Side-chain replacements in a nanobody designed against ribosomal protein bS6

The target was the small ribosomal subunit protein bS6 from Actinomycetota.

Target sequence: MRPYEIVVILDAHLEEAAVQAVINRTGELLSASGGQLTRADKWGKRRLAYEIDHRSEGYYLLMEVSVEPDAVSELDRSLRLTEGVVRHKIVRMPEHSGARAARPRADEPALAGPEHTE

Starting nanobody, numbered sequentially along the chain: QVQLVESGGGLVQPGGSLRLSCVASGFTGYVISMNWFRQAPGKEREFVAGVLTFFGEYYYADSVKGRFTVSRDDAKNTVYLQMNSLKPEDTGVYYCKRDEAGRPDDLWGQGTQVTVSS

Predicted structure:
């Protein structure tokens, strides 16, 4: 079992029950593969500085899970197929330290930037 | 104490370039996004460019697309805005905005003045 973080942007118009259903479904998938949902933080609605899939708001959800690495692709697929999930990303947590580390989840900058021909 | 400090503004001629920096300090939460906004005299603050940091997705306002590039240096907790082919309409105060999980209020820097004038 290895620890993972899952960050999800949900449709901001989902009712609380639908948000909770995403959490519950994740827990069920994990239980079926011997894993565990260890934390679910509802960060709530946030206004987006720009539109994502024609949305100006999103609901942010953080889940921490313990799962076998070979079951991560099933979890990823389930989230991709779930209505109301706008974006998700699963990141393996550091196994070291007993304390959780707060850090940005930045990827590389936009590399192709203004490679524009006019 | 959390703090955002913008720098790198100045006076340039049309067609010139500037590179803005935004240094964040005192933050301990999950960063959701880092964004640049600008405000021209007598106008409302408008989105310029940003990054949805957890997902590594970059967004640009149409007016700057192909001319401006957002980048990051996570080791320095810094986000950059490279501004090329500057136009008089790019004149304004440029603000950095950082959204964190678990923080209800938007935090803005003090801004840095950019003036594009012949």
């Amino acid at each position: 079992m290895r620890p993972y973080e899952i960050v999800v942007i949900l449709d901001a118009h989902l009712e609380e029950a639908a948000v909770q259903a995403v959490i519950n479904r994740t827990g069920e998938l994990l239980s079926a593969s011997g894993g565990q949902l260890t934390r679910a933080d509802k960060w709530g609605k946030r206004r987006l500085a720009y539109e994502i899939d024609h949305r100006s708001e999103g609901y942010y959800l953080l889940m921490e899970v313990s799962v076998e690495p070979d079951a991560v692709s099933e979890l990823d697929r389930s989230l991709r197929l779930t209505e109301g999930v706008v974006r998700h990303k699963i990141v393996r947590m550091p196994e070291h330290s007993g304390a959780r580390a707060a850090r940005p989840r930045a990827d590389e900058p936009a590399l192709a930037g203004p490679e524009h021909t006019e | 104490q959390v703090q955002l400090v913008e720098s790198g503004g100045g006076l340039v001629q049309p067609g010139g370039s500037l590179r803005l920096s935004c240094v964040a300090s005192g933050f301990t939460g999950y960063v959701i996004s880092m964004n640049w906004f600008r405000q021209a005299p007598g106008k409302e603050r408008e989105f310029v460019a940003g990054v949805l940091t957890f997902f590594g997705e970059y967004y640009y306002a149409d007016s700057v697309k192909g001319r401006f590039t957002v980048s990051r240096d996570d080791a320095k907790n810094t986000v950059y805005l490279q501004m090329n082919s500057l136009k008089p309409e790019d004149t304004g105060v440029y603000y950095c905005k950082r959204d964190e999980a678990g923080r209800p209020d938007d935090l803005w820097g003090q801004g840095t003045q950019v003036t594009v004038s012949s």

Every structure here was computed, and the binding outcomes are predictions drawn from those models, not measurements.

The first mutant was Tyr30Arg/Glu57Arg/Tyr59Ser. The binder's Tyr30, in CDR1, hydrogen-bonded to target Glu5 and lay against Trp43, Leu62 and Arg105. In CDR2, Glu57 formed a salt bridge with target Arg87, and Tyr59 rested on target Tyr50. The calculation strongly disfavored the mutant and gave no reliable pose. Losing two rings and placing a positive charge opposite Arg87 could each have contributed.

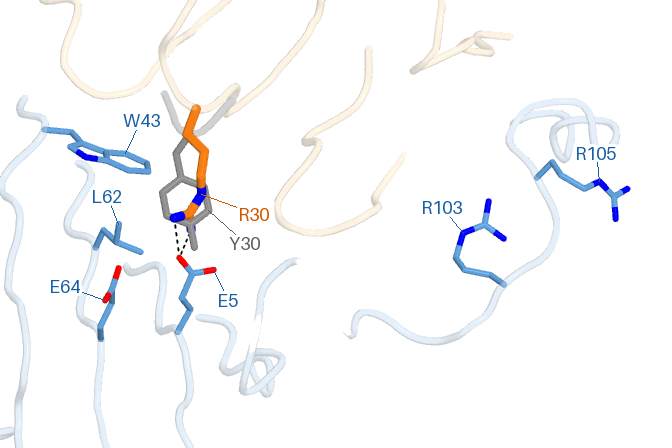
Tyr30Arg near target Glu5, Trp43 and Leu62, with the old side chain gray, the new one orange and target residues blue. These views use one predicted model apiece and draw its polar contacts as dashes; the text follows the consensus of the predictions, so the two can differ.

The starting design remained the incumbent, the best so far, and next received Phe55Leu/Tyr58Phe/Tyr59Leu. Phe55 in CDR2 touched target Val7, Ile9, Arg87, His88 and Lys89. Tyr58 had no stable partner, while Tyr59 met target Tyr50. By the model, this mutant was far less likely to bind, and its placement was uncertain. Leucine is hydrophobic but may not cover the surface that a flat ring does.

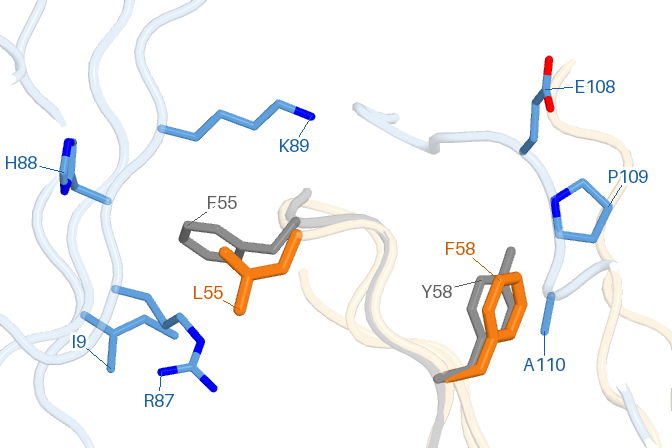
Phe55Leu and Tyr58Phe laid onto the earlier pose, near target Ile9, Arg87, His88 and Lys89.

Leu52Ile/Gly56Leu/Tyr58Arg also altered CDR2. Of the old residues, only Leu52 held the target, through a backbone hydrogen bond to Tyr50. The modelled interaction got weaker, and no dependable pose emerged. Branching close to the backbone at position 52 might have disturbed the loop, but the three replacements could not be separated.

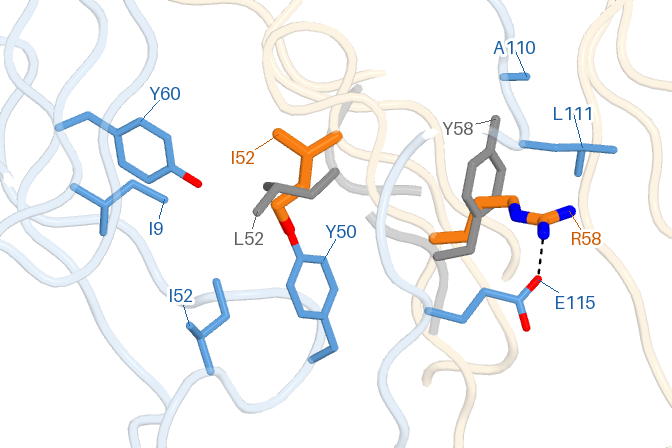
Leu52Ile and Tyr58Arg with target Ile9, Tyr50, Ile52 and Tyr60.

Gly26Arg replaced a CDR1 residue that had no lasting contact with the target. The predicted binding was essentially unchanged, so the incumbent stayed. Although the pose moved, the arginine found no partner either, which probably explained its indifference.

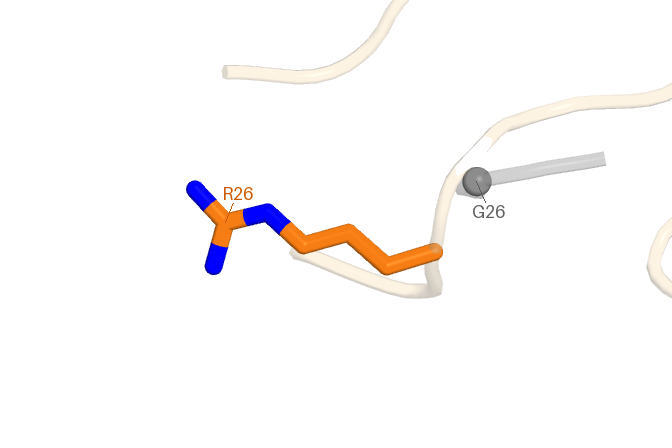
Gly26Arg, with no target residue close enough to draw.

Phe55Ile/Tyr58Trp exchanged the ring lying across target Val7, Ile9 and Arg87 to Lys89, and enlarged a residue with no regular contact. The mutant was disfavored by the calculation and could not be placed with confidence. As with leucine, an aliphatic residue at 55 may have fitted poorly, though position 58 had changed both times.

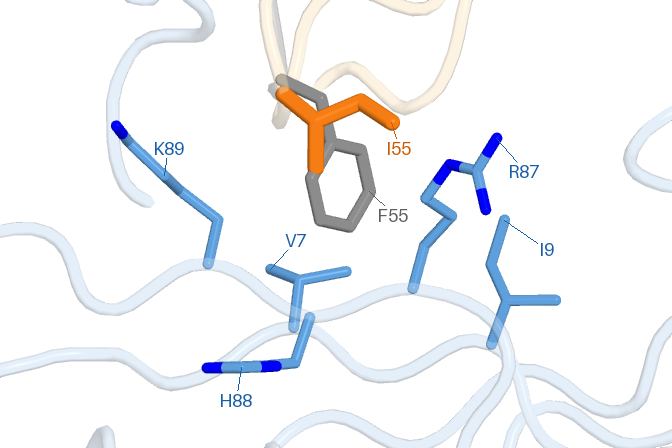
Phe55Ile with target Val7, Ile9, Arg87, His88 and Lys89.

Gly56Glu added an acidic side chain to CDR2 where glycine had made no steady contact. It was predicted to stabilize the complex and became the incumbent. Glu56 formed a salt bridge with target Lys89, which presumably outweighed the nearby like charge of target Asp107. The pose also adjusted: binder Asn35 reached target Ala49, and binder Tyr30 lost its hydrogen bond to Glu5.

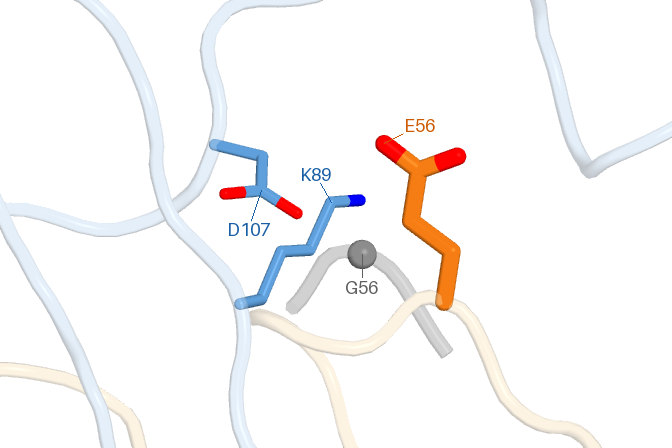
Gly56Glu with target Lys89 and Asp107.

On this background came Tyr30Leu/Glu57Pro. Tyr30 now lay against target Val7 and Trp43, and Glu57 still paired with target Arg87. The modelled interaction became much weaker, with no trustworthy pose. Proline removes the charge and restricts the backbone, while leucine offers less surface than tyrosine, so either could have been responsible.

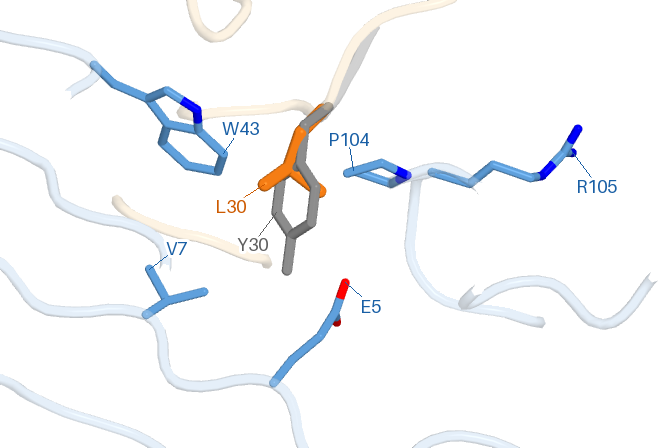
Tyr30Leu laid onto the earlier pose, near target Glu5, Val7 and Trp43.

Gly26Arg was then tried with Glu56 in place, the glycine still lacking a target partner. The mutant was about as likely to bind as the incumbent, by the model, and was not kept. Again the pose shifted without giving the arginine a stable contact.

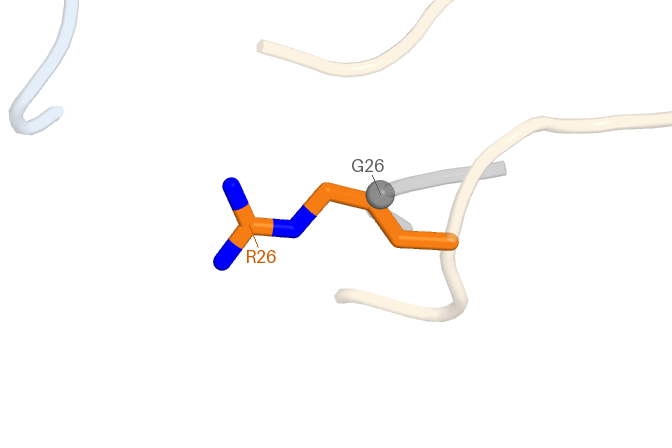
Gly26Arg with the old binder laid onto the new pose and no target residue within drawing range.

Tyr30Val/Tyr59Leu replaced the ring touching target Val7 and Trp43 and the ring touching target Tyr50. The pair was predicted to destabilize the complex greatly, and the model settled on no reliable pose. Both positions had also changed in earlier disfavored mutants, which suggested that at least one needed its tyrosine.

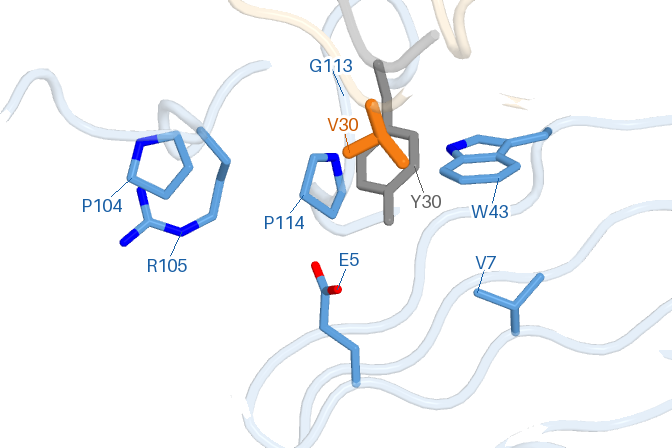
Tyr30Val with target Glu5, Val7 and Trp43.

Gly26Arg/Gly102Tyr changed the contact-free CDR1 glycine and a CDR3 glycine that only grazed target Arg46. The calculation favored this mutant, making it the incumbent. Tyr102 packed against target Trp43 and hydrogen-bonded to Arg39, Asp41 and Trp43, whereas Arg26 merely brushed the target's C-terminal tail. Since Gly26Arg alone had been neutral, the tyrosine probably supplied the gain, its ring and hydroxyl suiting a patch both aromatic and polar. In the shifted pose, binder Tyr30 regained its bond to Glu5 but left Val7, and binder Phe54 traded Lys89 for Trp43.

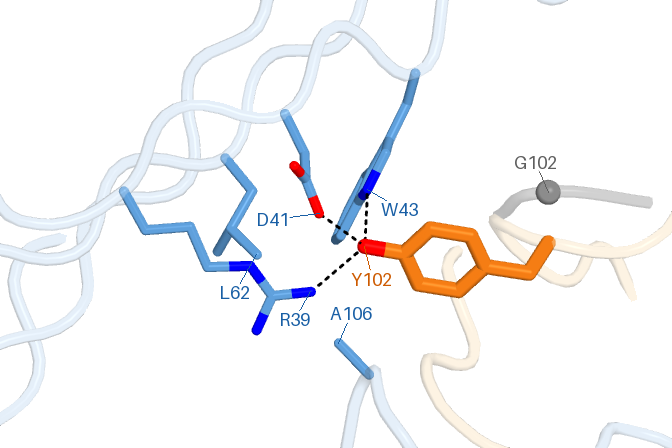
Gly102Tyr near target Arg39, Asp41 and Trp43, with the old binder laid onto the new pose.

Ile32Phe/Phe54Met followed. Ile32 in CDR1 sat against target Trp43, Arg46 and Tyr60, and Phe54 in CDR2 against Val7 and Trp43. This mutant was less likely to bind, by the model. Phe32 lost Arg46, Met54 exchanged Trp43 for Val91, and binder Tyr102 lost its hydrogen bond to Arg39. Altered packing around target Trp43 may have displaced the neighboring contacts.

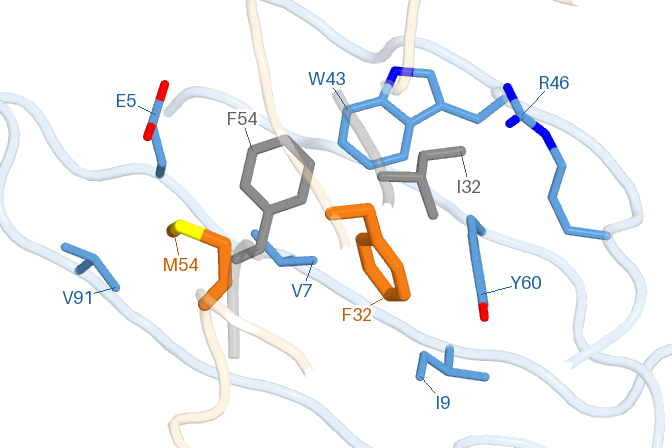
Ile32Phe and Phe54Met with target Val7, Trp43, Arg46, Tyr60 and Val91.

In Phe27Trp/Phe54Leu, the old CDR1 ring barely reached target Pro114, while Phe54 touched Val7 and Trp43. The modelled interaction weakened sharply. Trp27 only skimmed target Ala102, Leu54 touched Val7 and Lys89, and binder Tyr102 again lost its bond to Arg39. Neither substitute at 54 kept Trp43, hinting that a ring mattered there, although neither was tested alone.

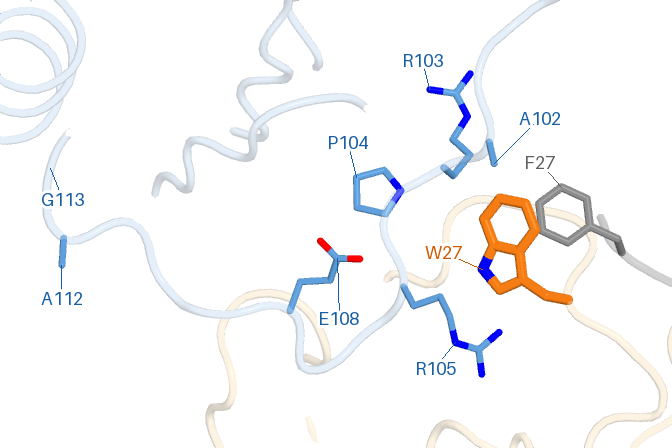
Phe27Trp beside target Ala102, Arg103, Pro104 and Arg105.

Ile32Leu/Thr53Trp/Pro104Glu changed the residue touching target Trp43, Arg46 and Tyr60, plus two without steady contacts, in CDR2 and CDR3. The combination was predicted to stabilize the complex and became the incumbent. Leu32 kept the same partners, Trp53 found none, and Glu104 lightly touched target Arg46. As the pose moved, binder Leu52 gained Ile9, the Glu56 bridge to Lys89 re-formed after lapsing, and Tyr30 lost a contact with Arg103. Better overall seating was a plausible cause, but no single replacement could be credited.

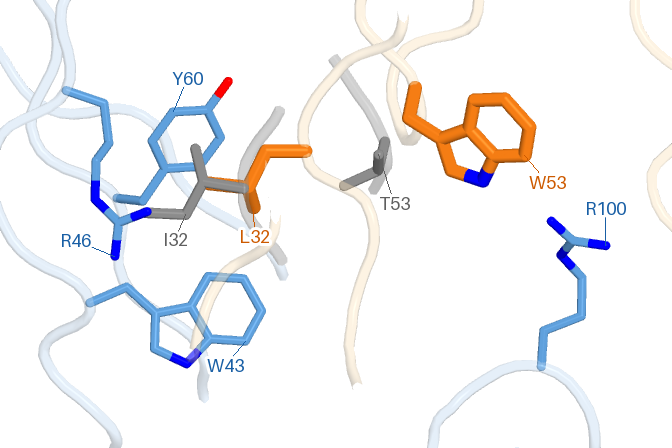
Ile32Leu and Thr53Trp with target Trp43, Arg46, Tyr60 and Arg100.

Leu32Lys/Tyr59Arg/Asp106Lys introduced three positive charges. Leu32 had contacted target Trp43, Arg46 and Tyr60, Tyr59 had covered target Tyr50 and Ile52, and Asp106 in CDR3 had no fixed partner. The calculation heavily disfavored the mutant, leaving its pose unresolved. Lysine beside Arg46 could have been repelled, and charges at 32 and 59 would likely suit those largely nonpolar contacts poorly.

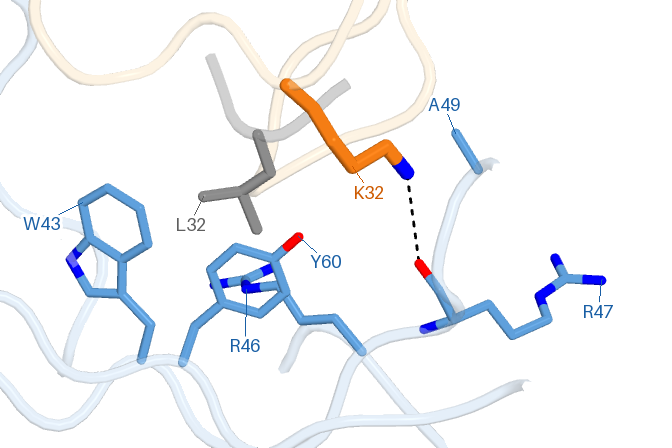
Leu32Lys with target Trp43, Arg46, Arg47 and Tyr60.

Arg26Gly/Gly29Ser/Trp53Val involved little of the interface, since only Gly29 touched the target, faintly, at Arg100. The predicted interaction was about as strong as before, and the incumbent was retained. None of the new residues made a steady contact, suggesting that Arg26 and Trp53 were dispensable. The shifted pose gained binder Asn35 against Ala49 but lost the Leu52 contact with Ile9 and the Glu56 bridge, so those two alone seemed unlikely to explain the preceding gain.

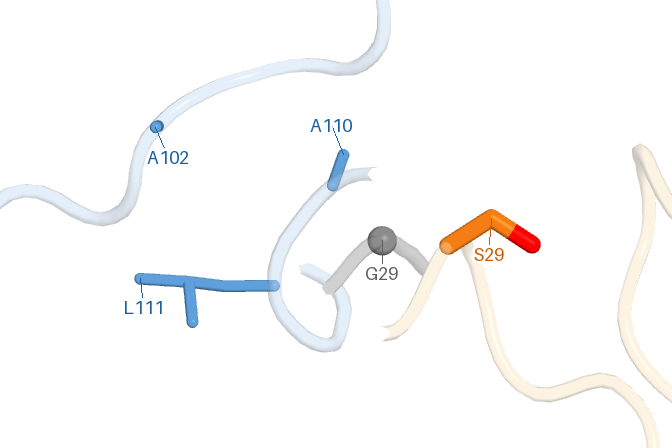
Gly29Ser with target Ala102, Ala110 and Leu111.

Leu32Ile/Glu57Leu restored isoleucine against target Trp43, Arg46 and Tyr60 and replaced the glutamate paired with target Arg87. By the model, binding became far less likely. Ile32 kept the same partners, but Leu57 only grazed Tyr50 and Arg87, and binder Leu52 lost target Ile9 and Ile52. Because earlier incumbents had tolerated Ile32, the missing salt bridge was the likelier cause.

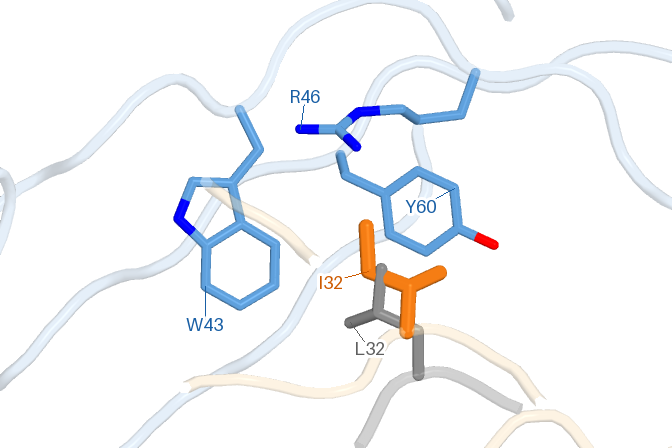
Leu32Ile with target Trp43, Arg46 and Tyr60.

The best design overall was therefore Gly26Arg/Ile32Leu/Thr53Trp/Gly56Glu/Gly102Tyr/Pro104Glu. It had a confidently modelled interface and was predicted to be far more likely to bind than the start.

Final sequence: QVQLVESGGGLVQPGGSLRLSCVASRFTGYVLSMNWFRQAPGKEREFVAGVLWFFEEYYYADSVKGRFTVSRDDAKNTVYLQMNSLKPEDTGVYYCKRDEAYREDDLWGQGTQVTVSS

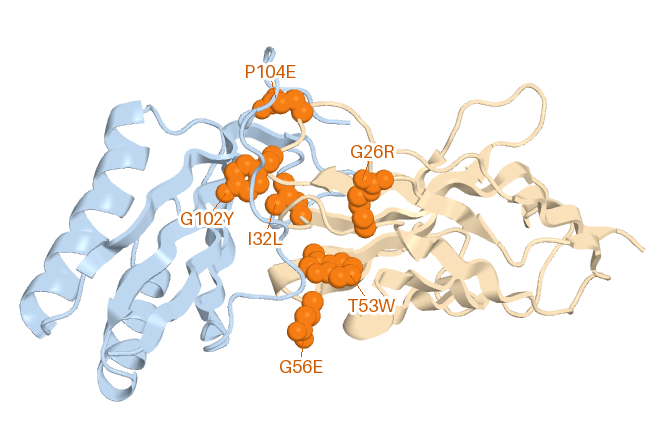
The whole final complex, with the target pale blue, the binder pale orange and side chains that differ from the start as orange spheres.

Taken together, the predictions favored aromatic and aliphatic packing on the target's strands, supported by acidic side chains. Around target Trp43, they favored binder Tyr30 bonding to Glu5, Phe54 reaching Val7, Leu32 meeting Arg46 and Tyr60, and Tyr102 bonding to Arg39 and Asp41. Binder Phe55 covered Val7, Ile9 and Arg87 to Lys89, beside glutamates at 56 and 57 that paired with Lys89 and Arg87. Binder Phe47, Leu52 and Tyr59 held the target loop from Ala49 to Ile52, while the backbone of binder Glu100 and Ala101 bonded to Arg46.

Binder positions 26 and 53 appeared to matter little. The predictions argued against giving up the rings at 30, 54, 55 and 59, removing the acid at 57, or putting a large ring or a positive charge at 32, with the caution that each of those replacements was tested only alongside others.